Q: The target is D-aminoacyl-tRNA deacylase from Phycisphaerae.

Target sequence: MKAVVQRVQRASVRCGDRTESIEKGLLVLLGVARDDGIEEANWMAHRIAHLRVFPDKSQKMRHAVIDHGFDVLVISQFTLLADTSAGHRPSFPPAAPAEVAKPLYEHVVQRLQGTDGIGCVKNGMFGQHMQVELINDGPVTIMLERAPSPPHRQC

Starting minibinder sequence: SDDSSIIHIIILSETVEEVEVNGRPAKYVVFNVRVIQGDSEEDAVFYFLSAYDDDGNIFTAALHYPAKEAISAEEALAELKEIIEENLN

Predicted structure:
Amino acid sequence: MKAVVQRVQRASVRCGDRTESIEKGLLVLLGVARDDGIEEANWMAHRIAHLRVFPDKSQKMRHAVIDHGFDVLVISQFTLLADTSAGHRPSFPPAAPAEVAKPLYEHVVQRLQGTDGIGCVKNGMFGQHMQVELINDGPVTIMLERAPSPPHRQC
Amino acid sequence: SDDSSIIHIIILSETVEEVEVNGRPAKYVVFNVRVIQGDSEEDAVFYFLSAYDDDGNIFTAALHYPAKEAISAEEALAELKEIIEENLN
Repeated sequence: MKAVVQRVQRASVRCGDRTESIEKGLLVLLGVARDDGIEEANWMAHRIAHLRVFPDKSQKMRHAVIDHGFDVLVISQFTLLADTSAGHRPSFPPAAPAEVAKPLYEHVVQRLQGTDGIGCVKNGMFGQHMQVELINDGPVTIMLERAPSPPHRQC
Repeated sequence: SDDSSIIHIIILSETVEEVEVNGRPAKYVVFNVRVIQGDSEEDAVFYFLSAYDDDGNIFTAALHYPAKEAISAEEALAELKEIIEENLN
């Protein structure tokens, strides 16, 4: 499971007449891989909630969304990091089919919604064409990837 | 459909360096790119720092700037190292 996480002053997503928006927090582009399950979704939700990309009083990146009640907007991305035309090896597993990906995407959103200390948790429309607007905070971008293999195993 | 919403990215240059963050091996990558969207064209610099956590999961911190506002590769690395340190310990 992969995520691109952007620190934002605000973000919104529109699909047709429906709009979801957040204030200060994180915009999350979530990609579900073919071999993902509930463990990967739980790990990702926990990692997003505890991601230390907000400054404390000393201007150190020690605070997460749970420390400030900041918001999270989650949108689906089937092809996260698959476009590595920059010469980086495309080592990503194939994207999961929608019947696998949608429940896991929804599970990540529900876990974040159930996490104490987060502000609003909003989501886009899975698998639909979406117009995303944001105001960067920084910018700061984090890419999170849950490895499907044991950490010490070589590929 | 409206092709003006499509973003094209051209890689102008790439540098790759192996570095350490508190003794943790990391990969530092700097891209100079050209971003094309509709009739607009702008050069940018992307800075990526990637490391494995203790469980072998990948954590990548990134910065990007318009080319005319770009900071030095050394300054970007220092910021990215702080993010990795605070999140991977």

A: Every structure and binding outcome here is a prediction, with no measurement behind it.

Q: What does N87->E do to the binder?

A: Predicted affinity decreases sharply. Binder N87, on the helix, packs against target R52 and hydrogen-bonds to its backbone, while its own backbone bonds to target R47. With glutamate, no reliable complex is predicted, suggesting that the neutral amide matters despite the nearby positive charges.

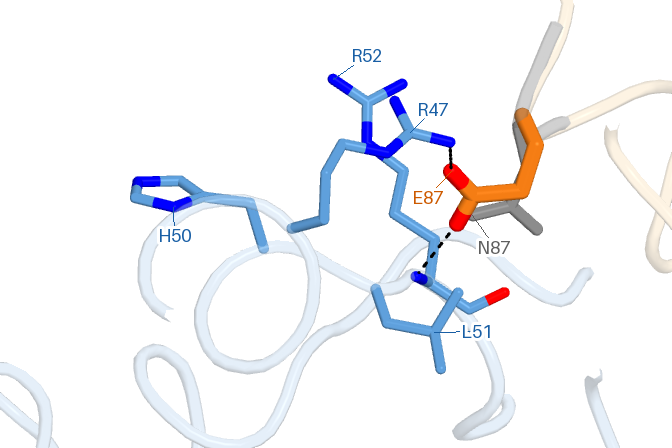
Binder N87->E, with the old side chain gray, the new one orange, and target R47, H50, L51 and R52 blue. These views use one predicted model apiece and draw its polar contacts as dashes; the text counts only contacts that most of the models share.

Q: And N57->E, on the binder's fourth strand?

A: This candidate ranks far lower. The asparagine lies against target W43 and R146 and hydrogen-bonds to the backbone of target A147. Glutamate leaves the binder's placement uncertain, perhaps because its side chain cannot donate that bond.

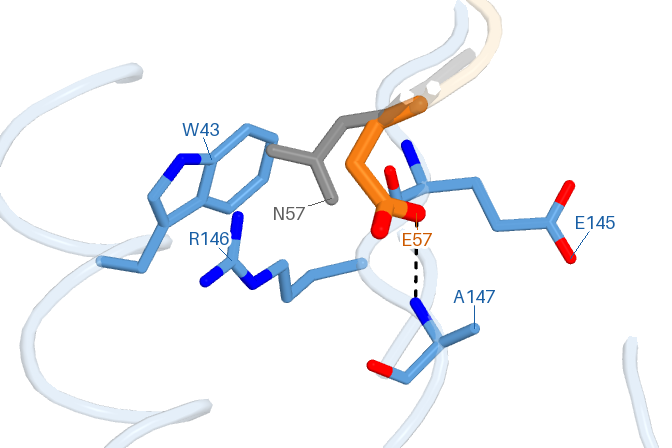
Binder N57->E beside target W43, E145, R146 and A147.

Q: How does F59->L fare on the same strand?

A: It ranks worse. The phenylalanine ring rests against target R47, L51, I142 and L144, a largely hydrophobic patch. Leucine gives no dependable binding geometry and may be too small to cover it.

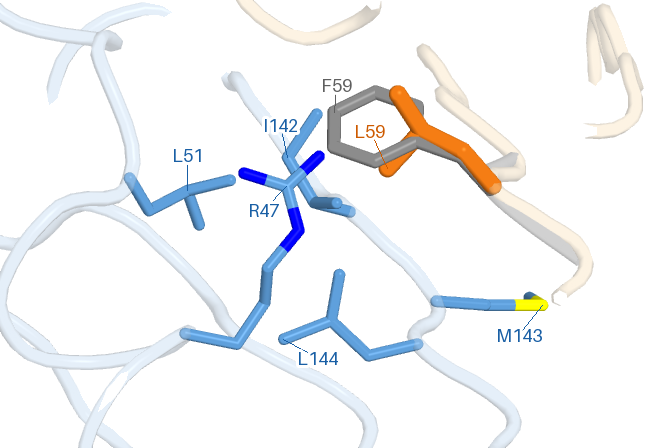
Binder F59->L with target R47, L51, I142 and L144.

Q: What about F46->E, on the third strand?

A: Predicted affinity increases greatly, and this becomes the working design. Phenylalanine has no consistent target contact, whereas glutamate forms a salt bridge with target R89, the likely source of the gain. The binder also shifts: its I9 backbone gains a hydrogen bond to target S85, and its H64 leaves target P139.

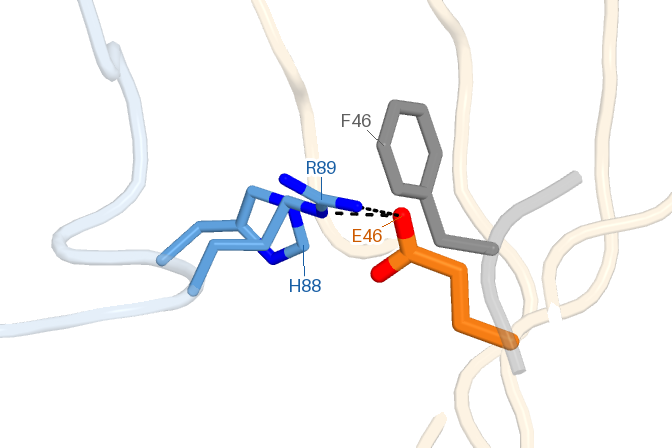
Binder F46->E near target H88 and R89.

Q: What happens with I7->V, in a binder loop?

A: The ranking is essentially unchanged, so I7 stays. Its backbone hydrogen bond with target D83 gives way to glancing contact with target A82 and D83. Binder I9 loses its bond to target S85, and binder E82 its salt bridge with target K60, so these contacts appear dispensable.

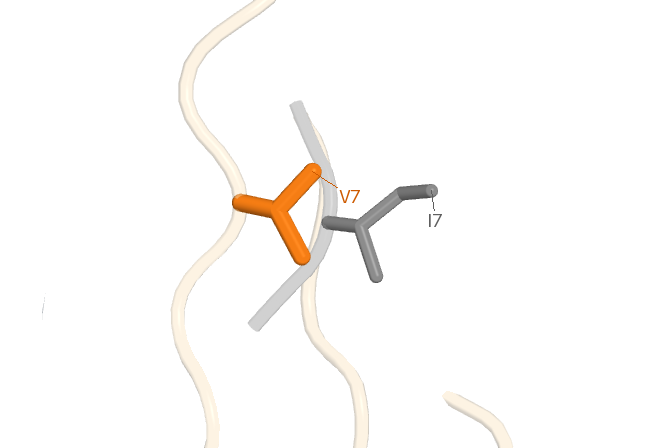
Binder I7->V, with no target residue close enough to show.

Q: And its neighbor, H8->I?

A: That is computed to be strongly unfavorable. Binder H8, on the first strand, packs against target D83 and hydrogen-bonds to it. Isoleucine keeps no lasting contact, and the bond to target S85 also goes. The aspartate probably needs a polar partner.

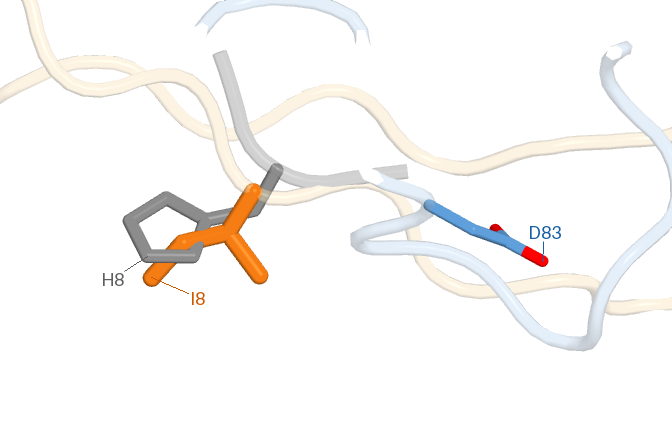
Binder H8->I next to target D83.

Q: How does T60->I rank, on the fourth strand?

A: Far worse. Both residues pair backbones with target M143 and pack against it, but the binder moves, losing contacts with target S85, K60 and V140. The bulkier isoleucine, which lacks a hydroxyl, may disturb how the strand sits.

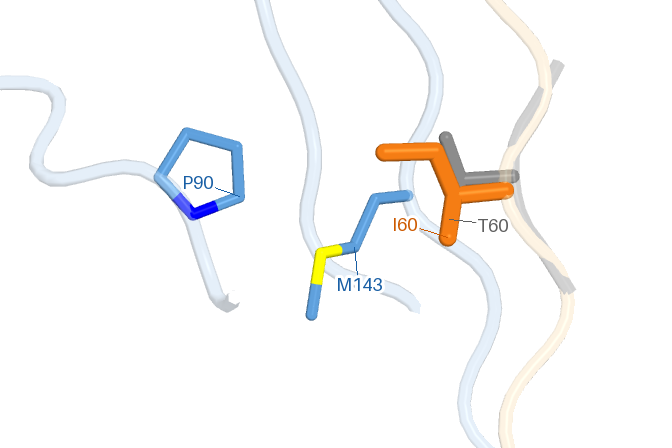
Binder T60->I with target P90 and M143.

Q: What does A62->F do farther along that strand?

A: It makes a much poorer predicted binder. The backbone bond with target T141 survives, the ring adds packing there, and binder E86 gains packing against target R52. However, binder F48 leaves target M143, and the links to target S85 and K60 break. The ring plausibly crowds the paired strands.

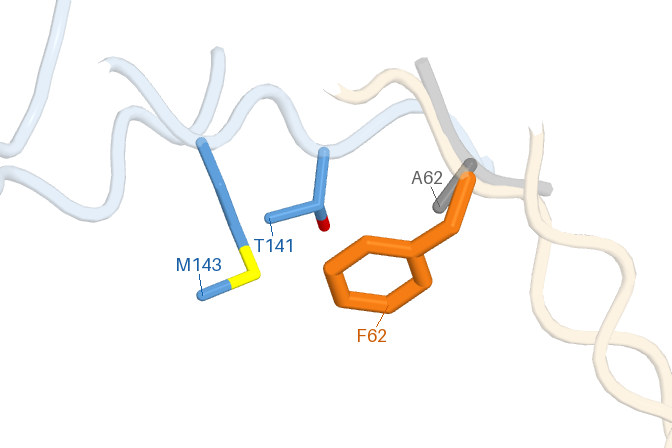
Binder A62->F beside target T141 and M143.

Q: And A61->V, between those positions?

A: Predicted affinity decreases. Alanine only grazes target T141 and I142; valine packs against I142, while the bond to target S85 disappears. Added contact brings no benefit, possibly because a branched side chain fits awkwardly here.

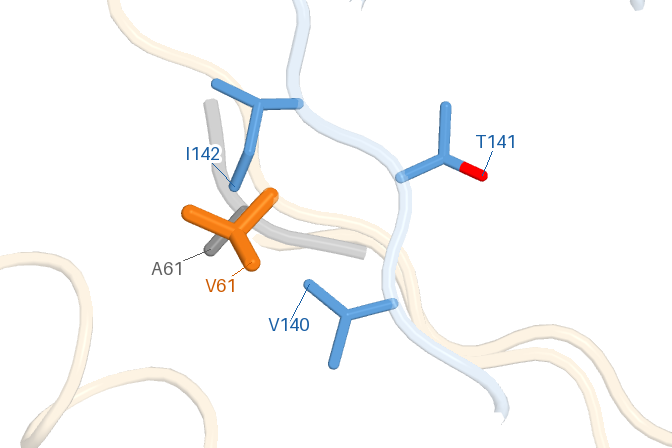
Binder A61->V with target V140, T141 and I142.

Q: What about A62->L?

A: It ranks lower than the working design. Leucine keeps alanine's backbone bond with target T141 and adds packing there, while the bond to target S85 is lost. With phenylalanine faring worse still, room at this position seems limited.

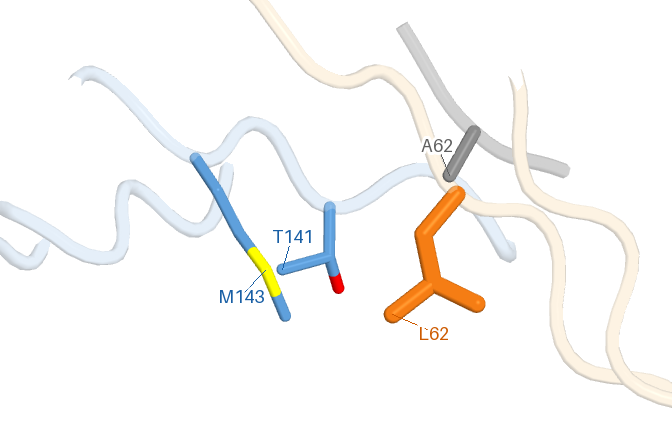
Binder A62->L near target T141 and M143.

Q: How does E86->M fare on the helix?

A: The substitution is computed to be favorable and joins E46 in the working design. Glutamate touches target R62 and forms a salt bridge with it; methionine instead lies across target K60, M61 and R62. Broader packing apparently outweighs losing both the salt bridge and the bond to target S85.

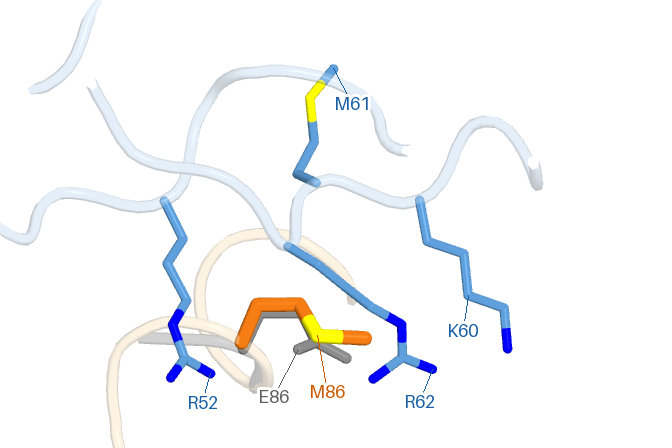
Binder E86->M with target R52, K60, M61 and R62.

Q: What follows from E14->Q, on the first strand?

A: The candidate ranks worse. Glutamate just brushes target H88, and glutamine has no persistent contact. So small a difference in contacts does not explain the result.

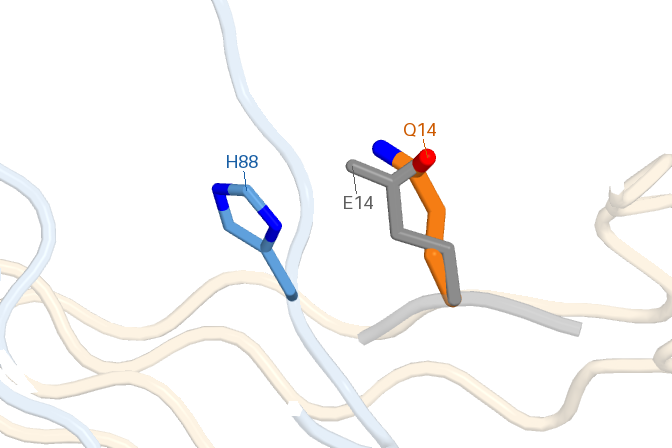
Binder E14->Q beside target H88.

Q: And N87->K?

A: Predicted affinity decreases steeply. Asparagine's hydrogen bonds with target R47 and R52 give way to a complex that cannot be modelled confidently. Those arginines may repel lysine, but since glutamate also fares badly, asparagine's size and bonding pattern probably matter more than charge.

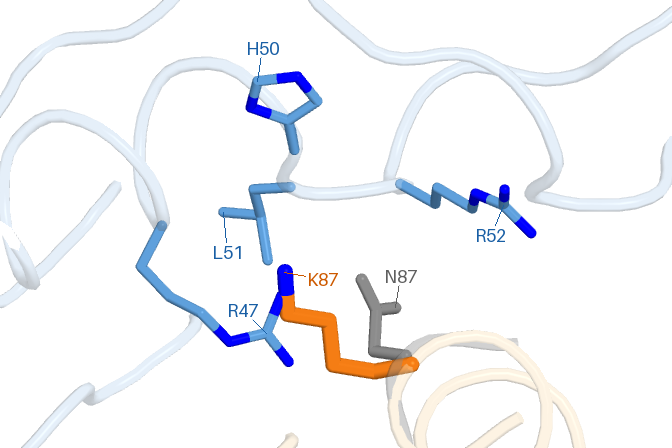
Binder N87->K, overlaid on the earlier design's pose, with target R47, H50, L51 and R52.

Q: What does F59->N do?

A: It yields a far poorer predicted binder, with no trustworthy placement. A short, polar amide is presumably ill suited to replace the ring against target R47, L51, I142 and L144.

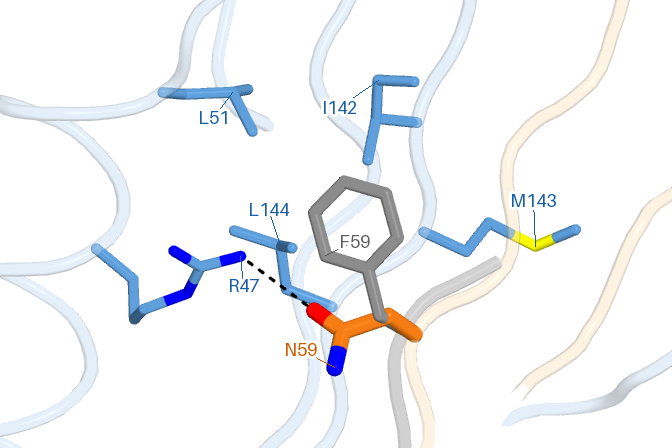
Binder F59->N among target R47, L51, I142 and L144.

Q: How does F59->L fare now that the binder carries E46 and M86?

A: Again it ranks lower. Leucine only skims target R47, I142, M143 and L144, and loses the ring's contact with target L51. Hydrophobicity alone seems insufficient without phenylalanine's reach and broad face.

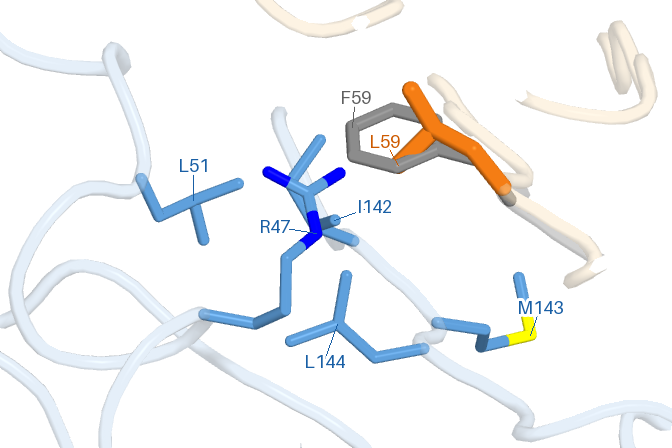
Binder F59->L with target R47, L51, I142, M143 and L144.

Q: What about the adjacent I58->K?

A: This candidate ranks higher, and the working design takes on K58. The backbone bond with target E145 remains, although isoleucine's packing against it goes. Attraction between lysine and that glutamate could help, but no salt bridge is predicted, so the cause is uncertain.

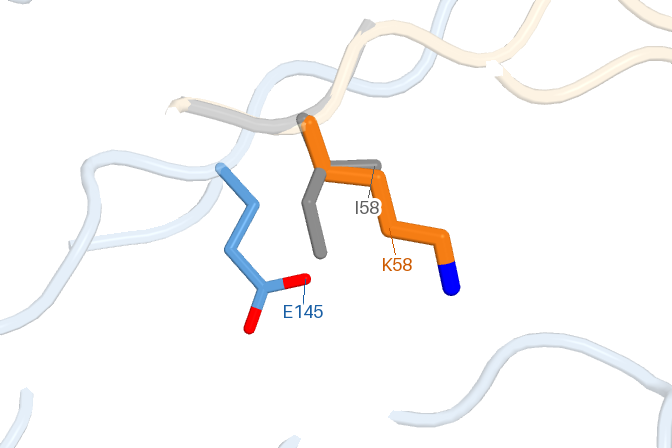
Binder I58->K next to target E145.

Q: And S5->R, in the loop near the binder's N-terminus?

A: Predicted affinity holds about level, so S5 stays. Serine has no regular partner, while arginine hydrogen-bonds to target H129. Binder I11 gains packing against target H88 and binder F31 loses it with target R89, for no evident net benefit.

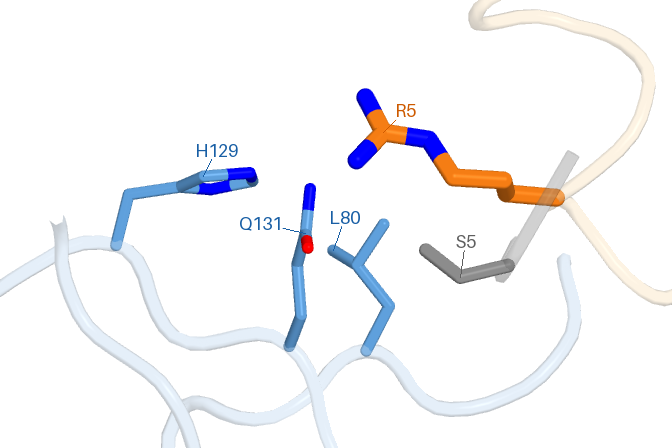
Binder S5->R near target L80, H129 and Q131.

Q: What does D2->K do in that loop?

A: It ranks about the same and is not kept. Neither residue engages the target consistently, which may be why reversing the charge matters little, even though binder F31 loses contact with target R89.

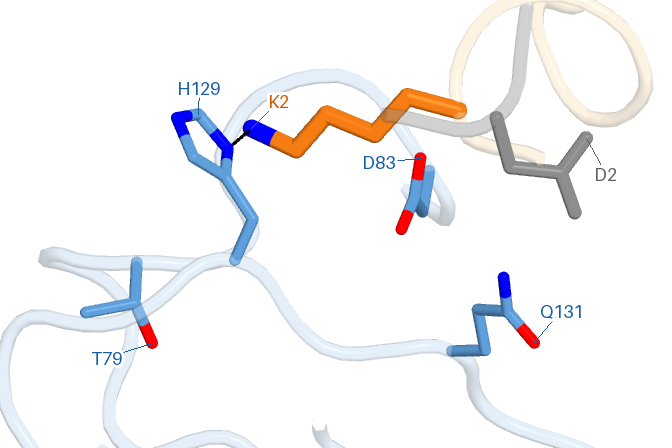
Binder D2->K with target T79, D83, H129 and Q131.

Q: Which design ranks best overall?

A: The one carrying F46->E, I58->K and E86->M. It ranks far higher than the start, and its interface is predicted with confidence.

Its sequence: SDDSSIIHIIILSETVEEVEVNGRPAKYVVFNVRVIQGDSEEDAVEYFLSAYDDDGNKFTAALHYPAKEAISAEEALAELKEIIEMNLN

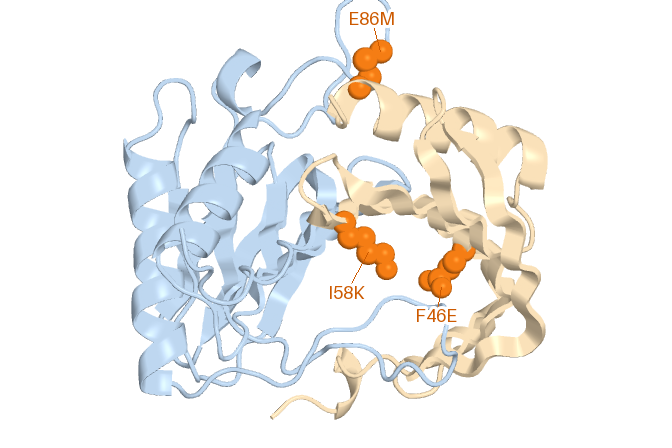
The whole final complex, with the target pale blue, the binder pale orange, and the side chains from F46->E, I58->K and E86->M as orange spheres.

Q: What does this target want from a binder?

A: The predictions favor a strand that pairs with the target's backbone, joining binder positions 58, 60, 62 and 64 to target E145, M143, T141 and P139. Along that binder strand, they prefer asparagine at 57, lysine over isoleucine at 58, an aromatic ring at 59 for the hydrophobic patch, threonine at 60, and small alanines at 61 and 62.

Around it, they favor an acidic residue at binder 46 facing target R89, methionine at 86 against target M61 and R62, and asparagine at 87 bonding to the backbone of target R52. Binder H8 is worth keeping as a partner for target D83, as is binder E14 near target H88, though for less clear reasons.

They argue against extra bulk at binder positions 60 to 62, smaller side chains at 59, glutamate at 57, and either charge at 87. The substitutions at binder loop positions 2, 5 and 7 make little predicted difference.